Antibody Fv design against an antibiotic biosynthesis monooxygenase

This site on an antibiotic biosynthesis monooxygenase from Pseudomonadota posed a mixed chemical problem. Its helices and strands presented greasy side chains alongside glutamate, histidine and arginine, so a binder had to cover the nonpolar surface without leaving polar groups buried and unpaired. All structures and outcomes here were computed, not measured, by predicting each complex and evaluating its interface.

Target sequence: MAIKFIVAVITAESGHADVVQKTLEAAVPVVRQEPGCLQYELHHDQSKPGRFVMVEQWQDAEALKLHSEAPAFRQLSGVLNGRASLDILDLAKIV

Starting Fv: VH: EVQLQQSGGELAKPGASVKMSCKSSGYSFQFPMMHWAKQAAGAGLEWIGYIANVYLVLAYNAAFKGKATLAADKSSSTAYMAAAALTSEDSAVYYCARQDGDAMEYWGQGTTLTVSS VL: DVLMTQAPLTLPVSLGDQASISCRSSQALVDSNGDTLLEWYLQKPGQSPALLIYKVSNRFSGVPDRFSGSGSGTDFTLKISRVEAEDLGVYYCFQNLQSPKTFGGGTKLEIK

This is the structural model for those sequences.
Amino acid sequence: MAIKFIVAVITAESGHADVVQKTLEAAVPVVRQEPGCLQYELHHDQSKPGRFVMVEQWQDAEALKLHSEAPAFRQLSGVLNGRASLDILDLAKIV
Amino acid sequence: EVQLQQSGGELAKPGASVKMSCKSSGYSFQFPMMHWAKQAAGAGLEWIGYIANVYLVLAYNAAFKGKATLAADKSSSTAYMAAAALTSEDSAVYYCARQDGDAMEYWGQGTTLTVSS
Amino acid sequence: DVLMTQAPLTLPVSLGDQASISCRSSQALVDSNGDTLLEWYLQKPGQSPALLIYKVSNRFSGVPDRFSGSGSGTDFTLKISRVEAEDLGVYYCFQNLQSPKTFGGGTKLEIK
């Protein structure tokens, strides 16, 4: 019932920005087809090379669970592990 | 290199609760799924559930719903499993196992729980 | 739940023998990418389980090439081409597709 609002900040380690970006780009169309994905939009921080932001909305906690088990997320995690750091903001909408 | 250090063995009375820990070392804790499994003496492995650390998503085997509770503390890189309303059937070795990608690549040394009569 | 059935339950061997362990799932284990999420683990005496094989046939880092996995559909096999003493223990197959994730019952590889 409750929409999950997520902001993921992905910071590539030195020398890995290109592979991180390409991997995130490849995931976007696949993740958008997953059940309950309402928003999945990739951004680049214009002031910090190699920092990316994924803005996400998921229909409910079950949709997010399915995403965490999905091939797209496993593949993304495998490539990014050791090449990027990740900060997840789990948000409650105020207005 | 990733290593998982589990908390020490527990001796508990029937009806009590226990909380065991699994501290992950190495690189990022943020990507792995942390699985838990039970192995009673002389028995095979039984999957309890996982916590997906990135989104703190939980999944449980129905056999352990209400028995086991999974949690994680990102700041200490530690996963936890609590078990409630203990009986002798809960006596077992409990393992944590970390999945960074396709499989459970790293396993803790196990925590032995003994529930007395 | 996906039932995982292993055979044999106990496999006595001599060192240097070939060993073959069977795992059958109650349903296919194929994900949306077409990958089959079948894994093999070895638990040596007194030790924690350790990953050997993932996605049916991929050896995990550091696993000797005498271990090979194969299979499709619902039928899977782990082979050890020449058994060494360090290979003794209990082998578990595991399906990682569907919650609850499930282990096979185990196959104990032991000396004759």

Numbering runs sequentially along each chain and follows no antibody scheme. Binder residues are marked VH or VL. Each candidate was made from, and compared with, the best design up to that point, called the baseline.

1. The first candidate combined VH A52N in CDR-H2 with VL S99T in CDR-L3. The alanine had only grazed target S68, and the serine target E69. The pair ranked better and became the baseline. VH N52 now lay against target S68, and VL T99 hydrogen-bonded to target E69. Both probably suited this polar stretch of helix, though their contributions could not be separated.

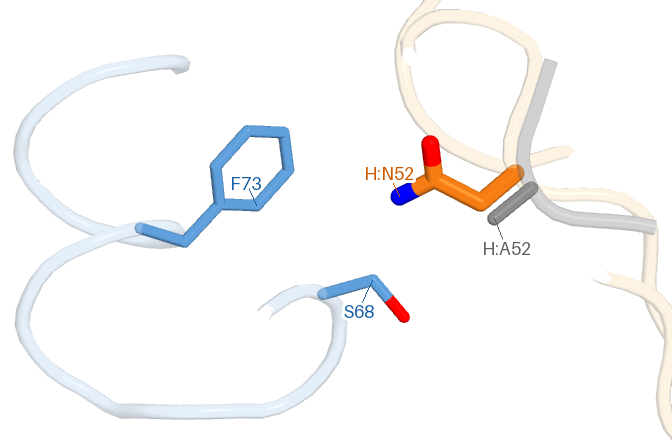
VH A52N beside target S68 and F73, with the old side chain gray, the new one orange and target residues blue. The close-ups each come from a single predicted structure, whose polar contacts are dashed; the text counts only contacts that most of the models share.

2. VH Y55D in CDR-H2 came with VH G101L in CDR-H3. The tyrosine had nestled among target I6, L64 and F73 and hydrogen-bonded to target E56 and H67, while the glycine had skimmed target R74. The calculation strongly disfavored this candidate, and no reliable pose emerged. Replacing a ring with a carboxylate in a greasy pocket that already held a glutamate was a plausible cause, but the leucine may have contributed.

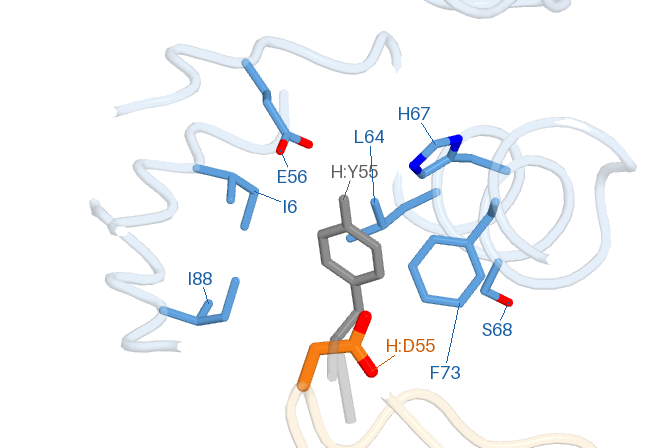
VH Y55D, laid onto the baseline's pose, among target I6, E56, L64, H67, S68, F73 and I88.

3. VL L97M changed a CDR-L3 leucine that lay just within reach of target E69. The ranking was essentially unchanged, and the baseline stood. Methionine made the same marginal contact, suggesting that this position mattered little. Small gains for VH Q30 and F31 elsewhere brought no net benefit.

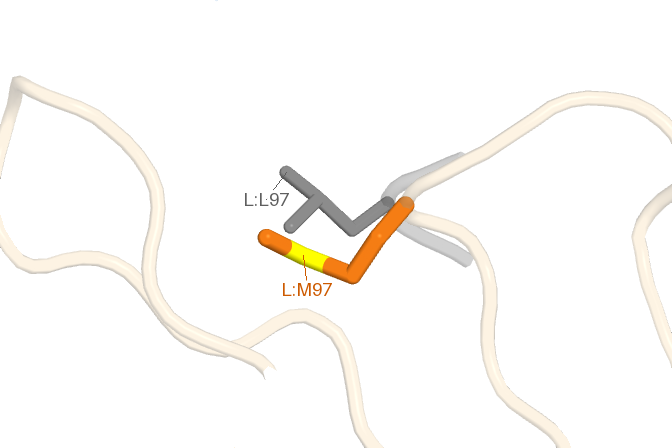
VL L97M, with no target residue near enough to draw.

4. VH Y27F in CDR-H1 was paired with VL L97E. The tyrosine had rested on target N81, and the leucine had brushed target E69. This candidate ranked about level with the baseline and was not kept. VH F27 lay against target G82 instead, VL E97 stayed peripheral, and VL D35 gained a salt bridge to target R74. Both substituted positions seemed tolerant, as might be expected at the rim of an interface.

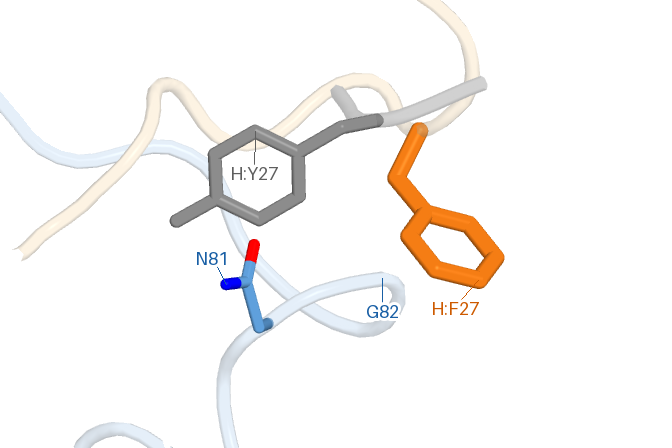
VH Y27F near target N81 and G82.

5. VH V54F enlarged a CDR-H2 residue that had touched target F73, L86 and I88. The calculation favored it, and it was carried forward. The ring kept those contacts and also reached target A8, while VH Y55 gained contact with target I88. Fuller occupation of the hydrophobic hollow between helix and strands apparently outweighed the loss of a backbone hydrogen bond between VH D100 and target G78.

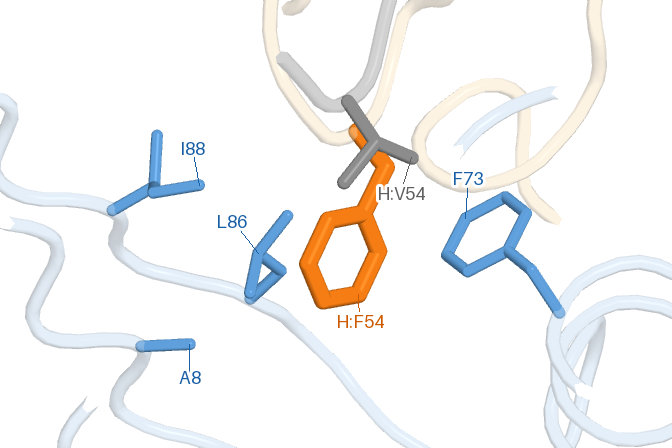
VH V54F among target A8, F73, L86 and I88.

6. The reversion VH F54V was combined with VL N33A in CDR-L1. The phenylalanine had contacted target A8, F73, L86 and I88, and the asparagine target P71. The candidate neither gained nor lost appreciable ground, so the baseline stayed. Valine no longer reached target A8, VH D100 regained its backbone bond to target G78, and alanine still met the proline. Since phenylalanine alone had outranked valine, the alanine may have offset a loss.

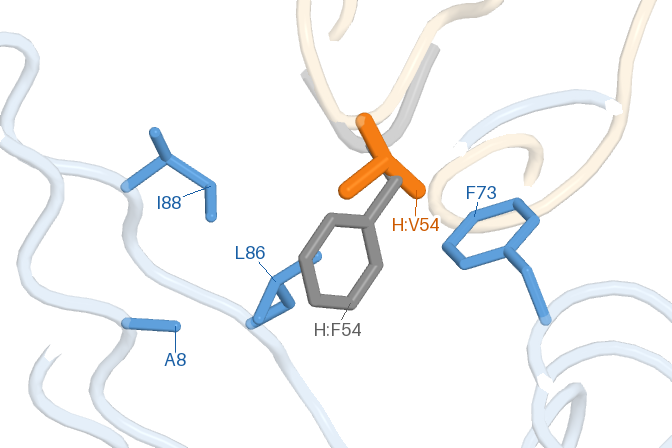
VH F54V with target A8, F73, L86 and I88.

7. VH Y50F and VH N52P were made together in CDR-H2. The tyrosine had lain against target E69 and hydrogen-bonded to it, and the asparagine had contacted target S68. The result ranked far worse, and the complex could not be modelled with confidence. Removing the hydroxyl would have deprived the glutamate of a partner, and proline could have distorted the loop. Either might have been responsible.

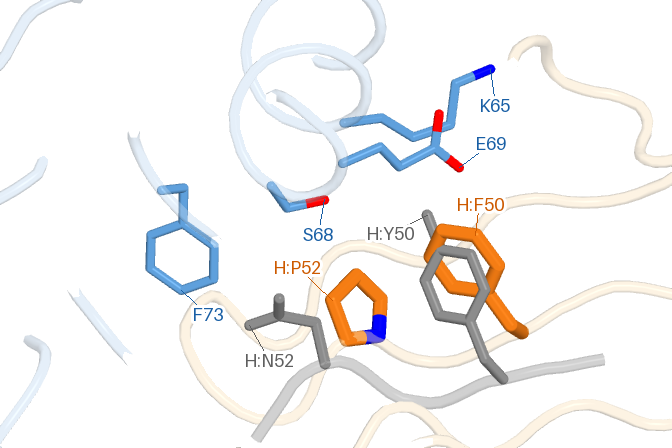
VH Y50F and N52P near target K65, S68, E69 and F73.

8. VH N52D put a charge on the residue that sat against target S68. It was disfavored by the calculation and dropped. The aspartate kept that contact and even formed a salt bridge to target R74, so the contacts alone did not explain the decline. The cost of stripping water from a carboxylate, or repulsion from target E69, may have made the neutral amide preferable.

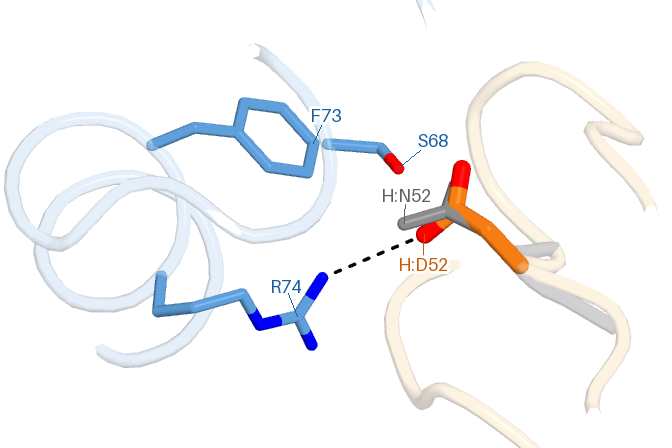
VH N52D beside target S68, F73 and R74.

9. VH N53L and VH L56D altered CDR-H2 residues that had made no persistent contact with the target. The candidate ranked better and became the new baseline. Neither new side chain engaged the target steadily, leaving the gain unexplained by contacts. Because they flanked VH F54 and Y55, an effect on the shape of that loop was possible.

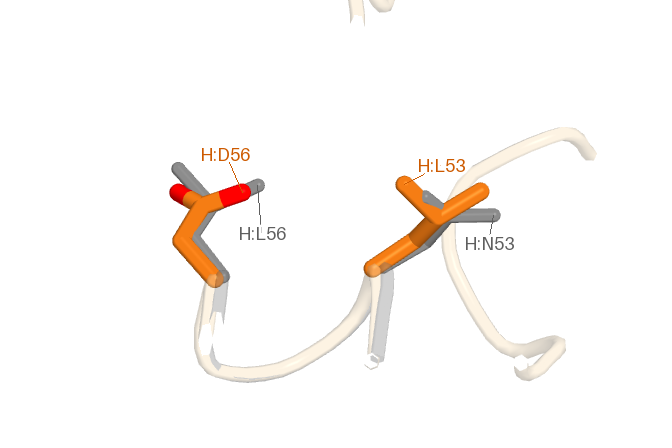
VH N53L and L56D, with no target residue close enough to show.

10. VH M104I in CDR-H3 accompanied VL N33A. The methionine had had no lasting target contact, whereas the asparagine had leaned on target P71. The calculation favored the pair, and both were retained. Isoleucine likewise stayed off the target, alanine kept the proline contact, and VL K55 no longer sat close to the like charge of target R74. Relief of that repulsion may have helped, as may a small nonpolar group against proline, but neither substitution was tested alone.

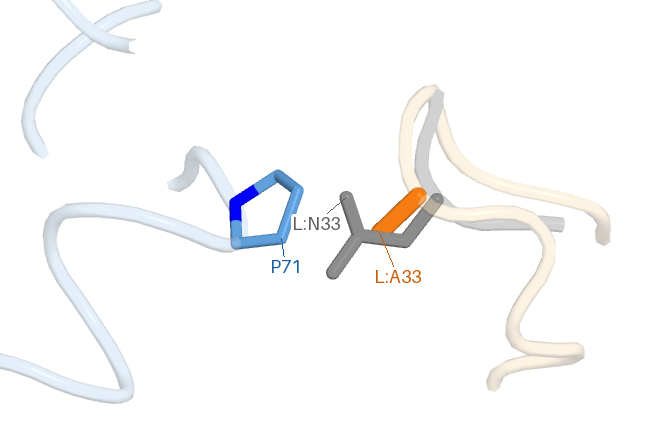
VL N33A against target P71.

11. VH D100H in CDR-H3 was joined by VL L37D in CDR-L1. The aspartate had hydrogen-bonded to target N81, and the leucine had lain against target R74. This combination ranked worse and was set aside. Histidine traded the bond to target N81 for a backbone bond to target G78. VL D37 formed a salt bridge to target R74, but VH D102 and VL D31 lost theirs, suggesting that the added acid displaced existing partners.

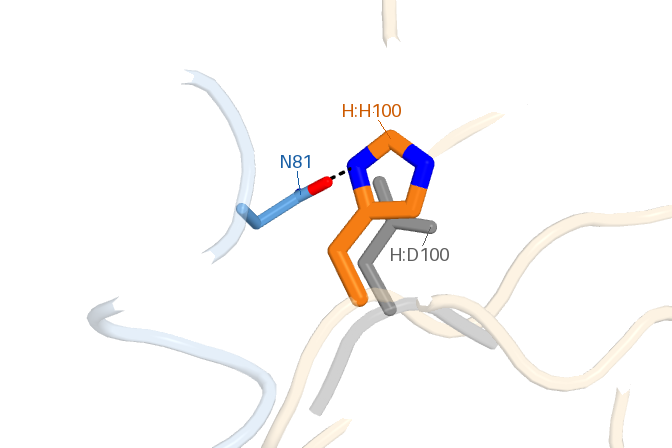
VH D100H near target N81.

12. VH F54V was tried with VL T99I. The ring had occupied the hollow lined by target A8, F73, L86 and I88, and the threonine had hydrogen-bonded to target E69. The baseline ranked better than this candidate and remained in place. Valine again fell short of target A8, and isoleucine, lacking a hydroxyl, only grazed target K65 and E69. Both losses probably counted, in unknown proportion.

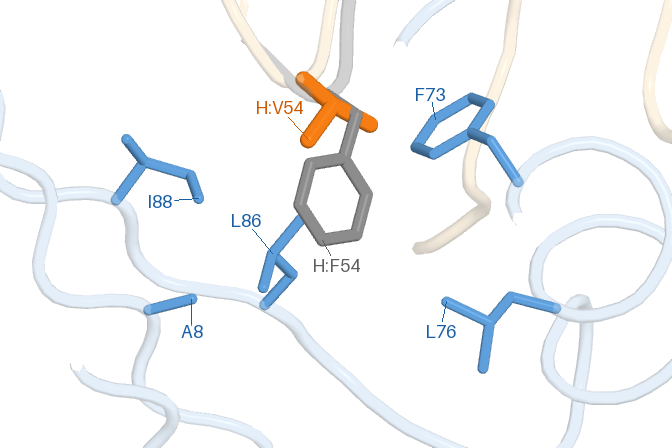
VH F54V among target A8, F73, L76, L86 and I88.

13. VH G101L and VL L37G changed residues beside target R74, which the glycine had skimmed and the leucine had pressed against. The calculation disfavored the pair, and it was discarded. VH L101 made only glancing contact with target R74 and G78, and VL G37 had no steady contact. VH F54 also lost target A8, and VH D100 its bond to target N81. The new leucine apparently could not replace the old one and may have shifted the fit.

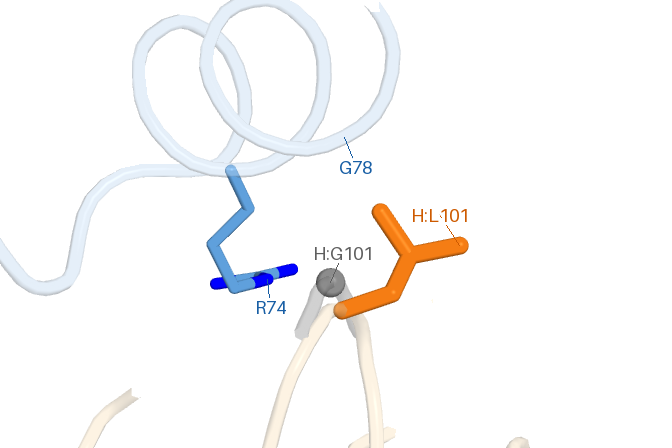
VH G101L near target R74 and G78.

14. VH Y55F was combined with VH G101V. The tyrosine had filled its pocket and hydrogen-bonded to target E56 and H67, while the glycine had just reached target R74. The candidate ranked far worse and was not adopted. Phenylalanine touched target L64, S68, F73 and I88 but lost target I6, E56 and H67. Valine settled against target R74, and CDR-H1 contacts rearranged. The missing hydroxyl was a likely cause, although every replacement of VH Y55 had also added bulk at VH 101, so the effects remained entangled.

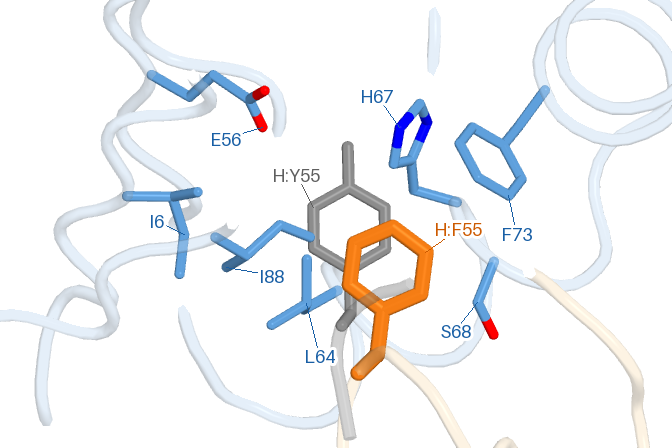
VH Y55F among target I6, E56, L64, H67, S68, F73 and I88.

15. VL L37F placed a ring where leucine had rested on target R74. It was strongly disfavored, and the baseline was kept. Phenylalanine still contacted the arginine, but VH D102 lost its salt bridge to it and the positive VL K101 now lay close by. VH F54 lost target A8, and VH D100 lost its bond to target N81. The larger side chain probably disturbed the arginine's surroundings and, through them, the wider interface.

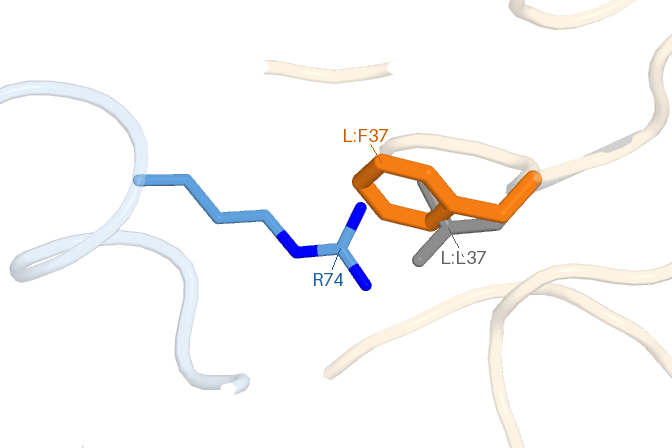
VL L37F beside target R74.

The best design overall was candidate 10, which carried VH A52N, N53L, V54F, L56D and M104I with VL N33A and S99T. It ranked far better than the starting Fv, and its interface was predicted with confidence.

Final Fv: VH: EVQLQQSGGELAKPGASVKMSCKSSGYSFQFPMMHWAKQAAGAGLEWIGYINLFYDVLAYNAAFKGKATLAADKSSSTAYMAAAALTSEDSAVYYCARQDGDAIEYWGQGTTLTVSS VL: DVLMTQAPLTLPVSLGDQASISCRSSQALVDSAGDTLLEWYLQKPGQSPALLIYKVSNRFSGVPDRFSGSGSGTDFTLKISRVEAEDLGVYYCFQNLQTPKTFGGGTKLEIK

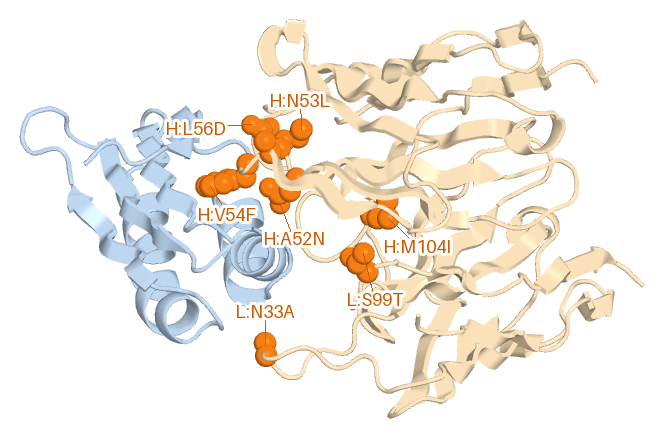
The whole final complex, with the target pale blue, the binder pale orange and side chains that differ from the start shown as orange spheres.

The predictions favored an interface centered on CDR-H2 aromatics: phenylalanine at VH 54 to fill the hollow at target A8, F73, L86 and I88, and tyrosine at VH 55 to combine nonpolar contact with hydrogen bonds to target E56 and H67. VH F31 and V57 extended the nonpolar cover, while VH Q30 and D100 hydrogen-bonded to the target L86 backbone and target N81. Target E69 was paired with hydroxyls at VH 50 and VL 99 and with VL K101, and neutral asparagine was preferred at VH 52 against target S68. Around target R74, the favored arrangement was acids at VH 102 and VL 31 with leucine at VL 37, while alanine at VL 33 sufficed for target P71.

The predictions argued against an acid at VH 52 and a ring at VL 37. Less directly, since these came in pairs, they also disfavored removing the hydroxyls at VH 50, VH 55 or VL 99, enlarging VH G101, and replacing VL L37 with glycine or aspartate. A new salt bridge to target R74 was not in itself enough to improve a design's ranking.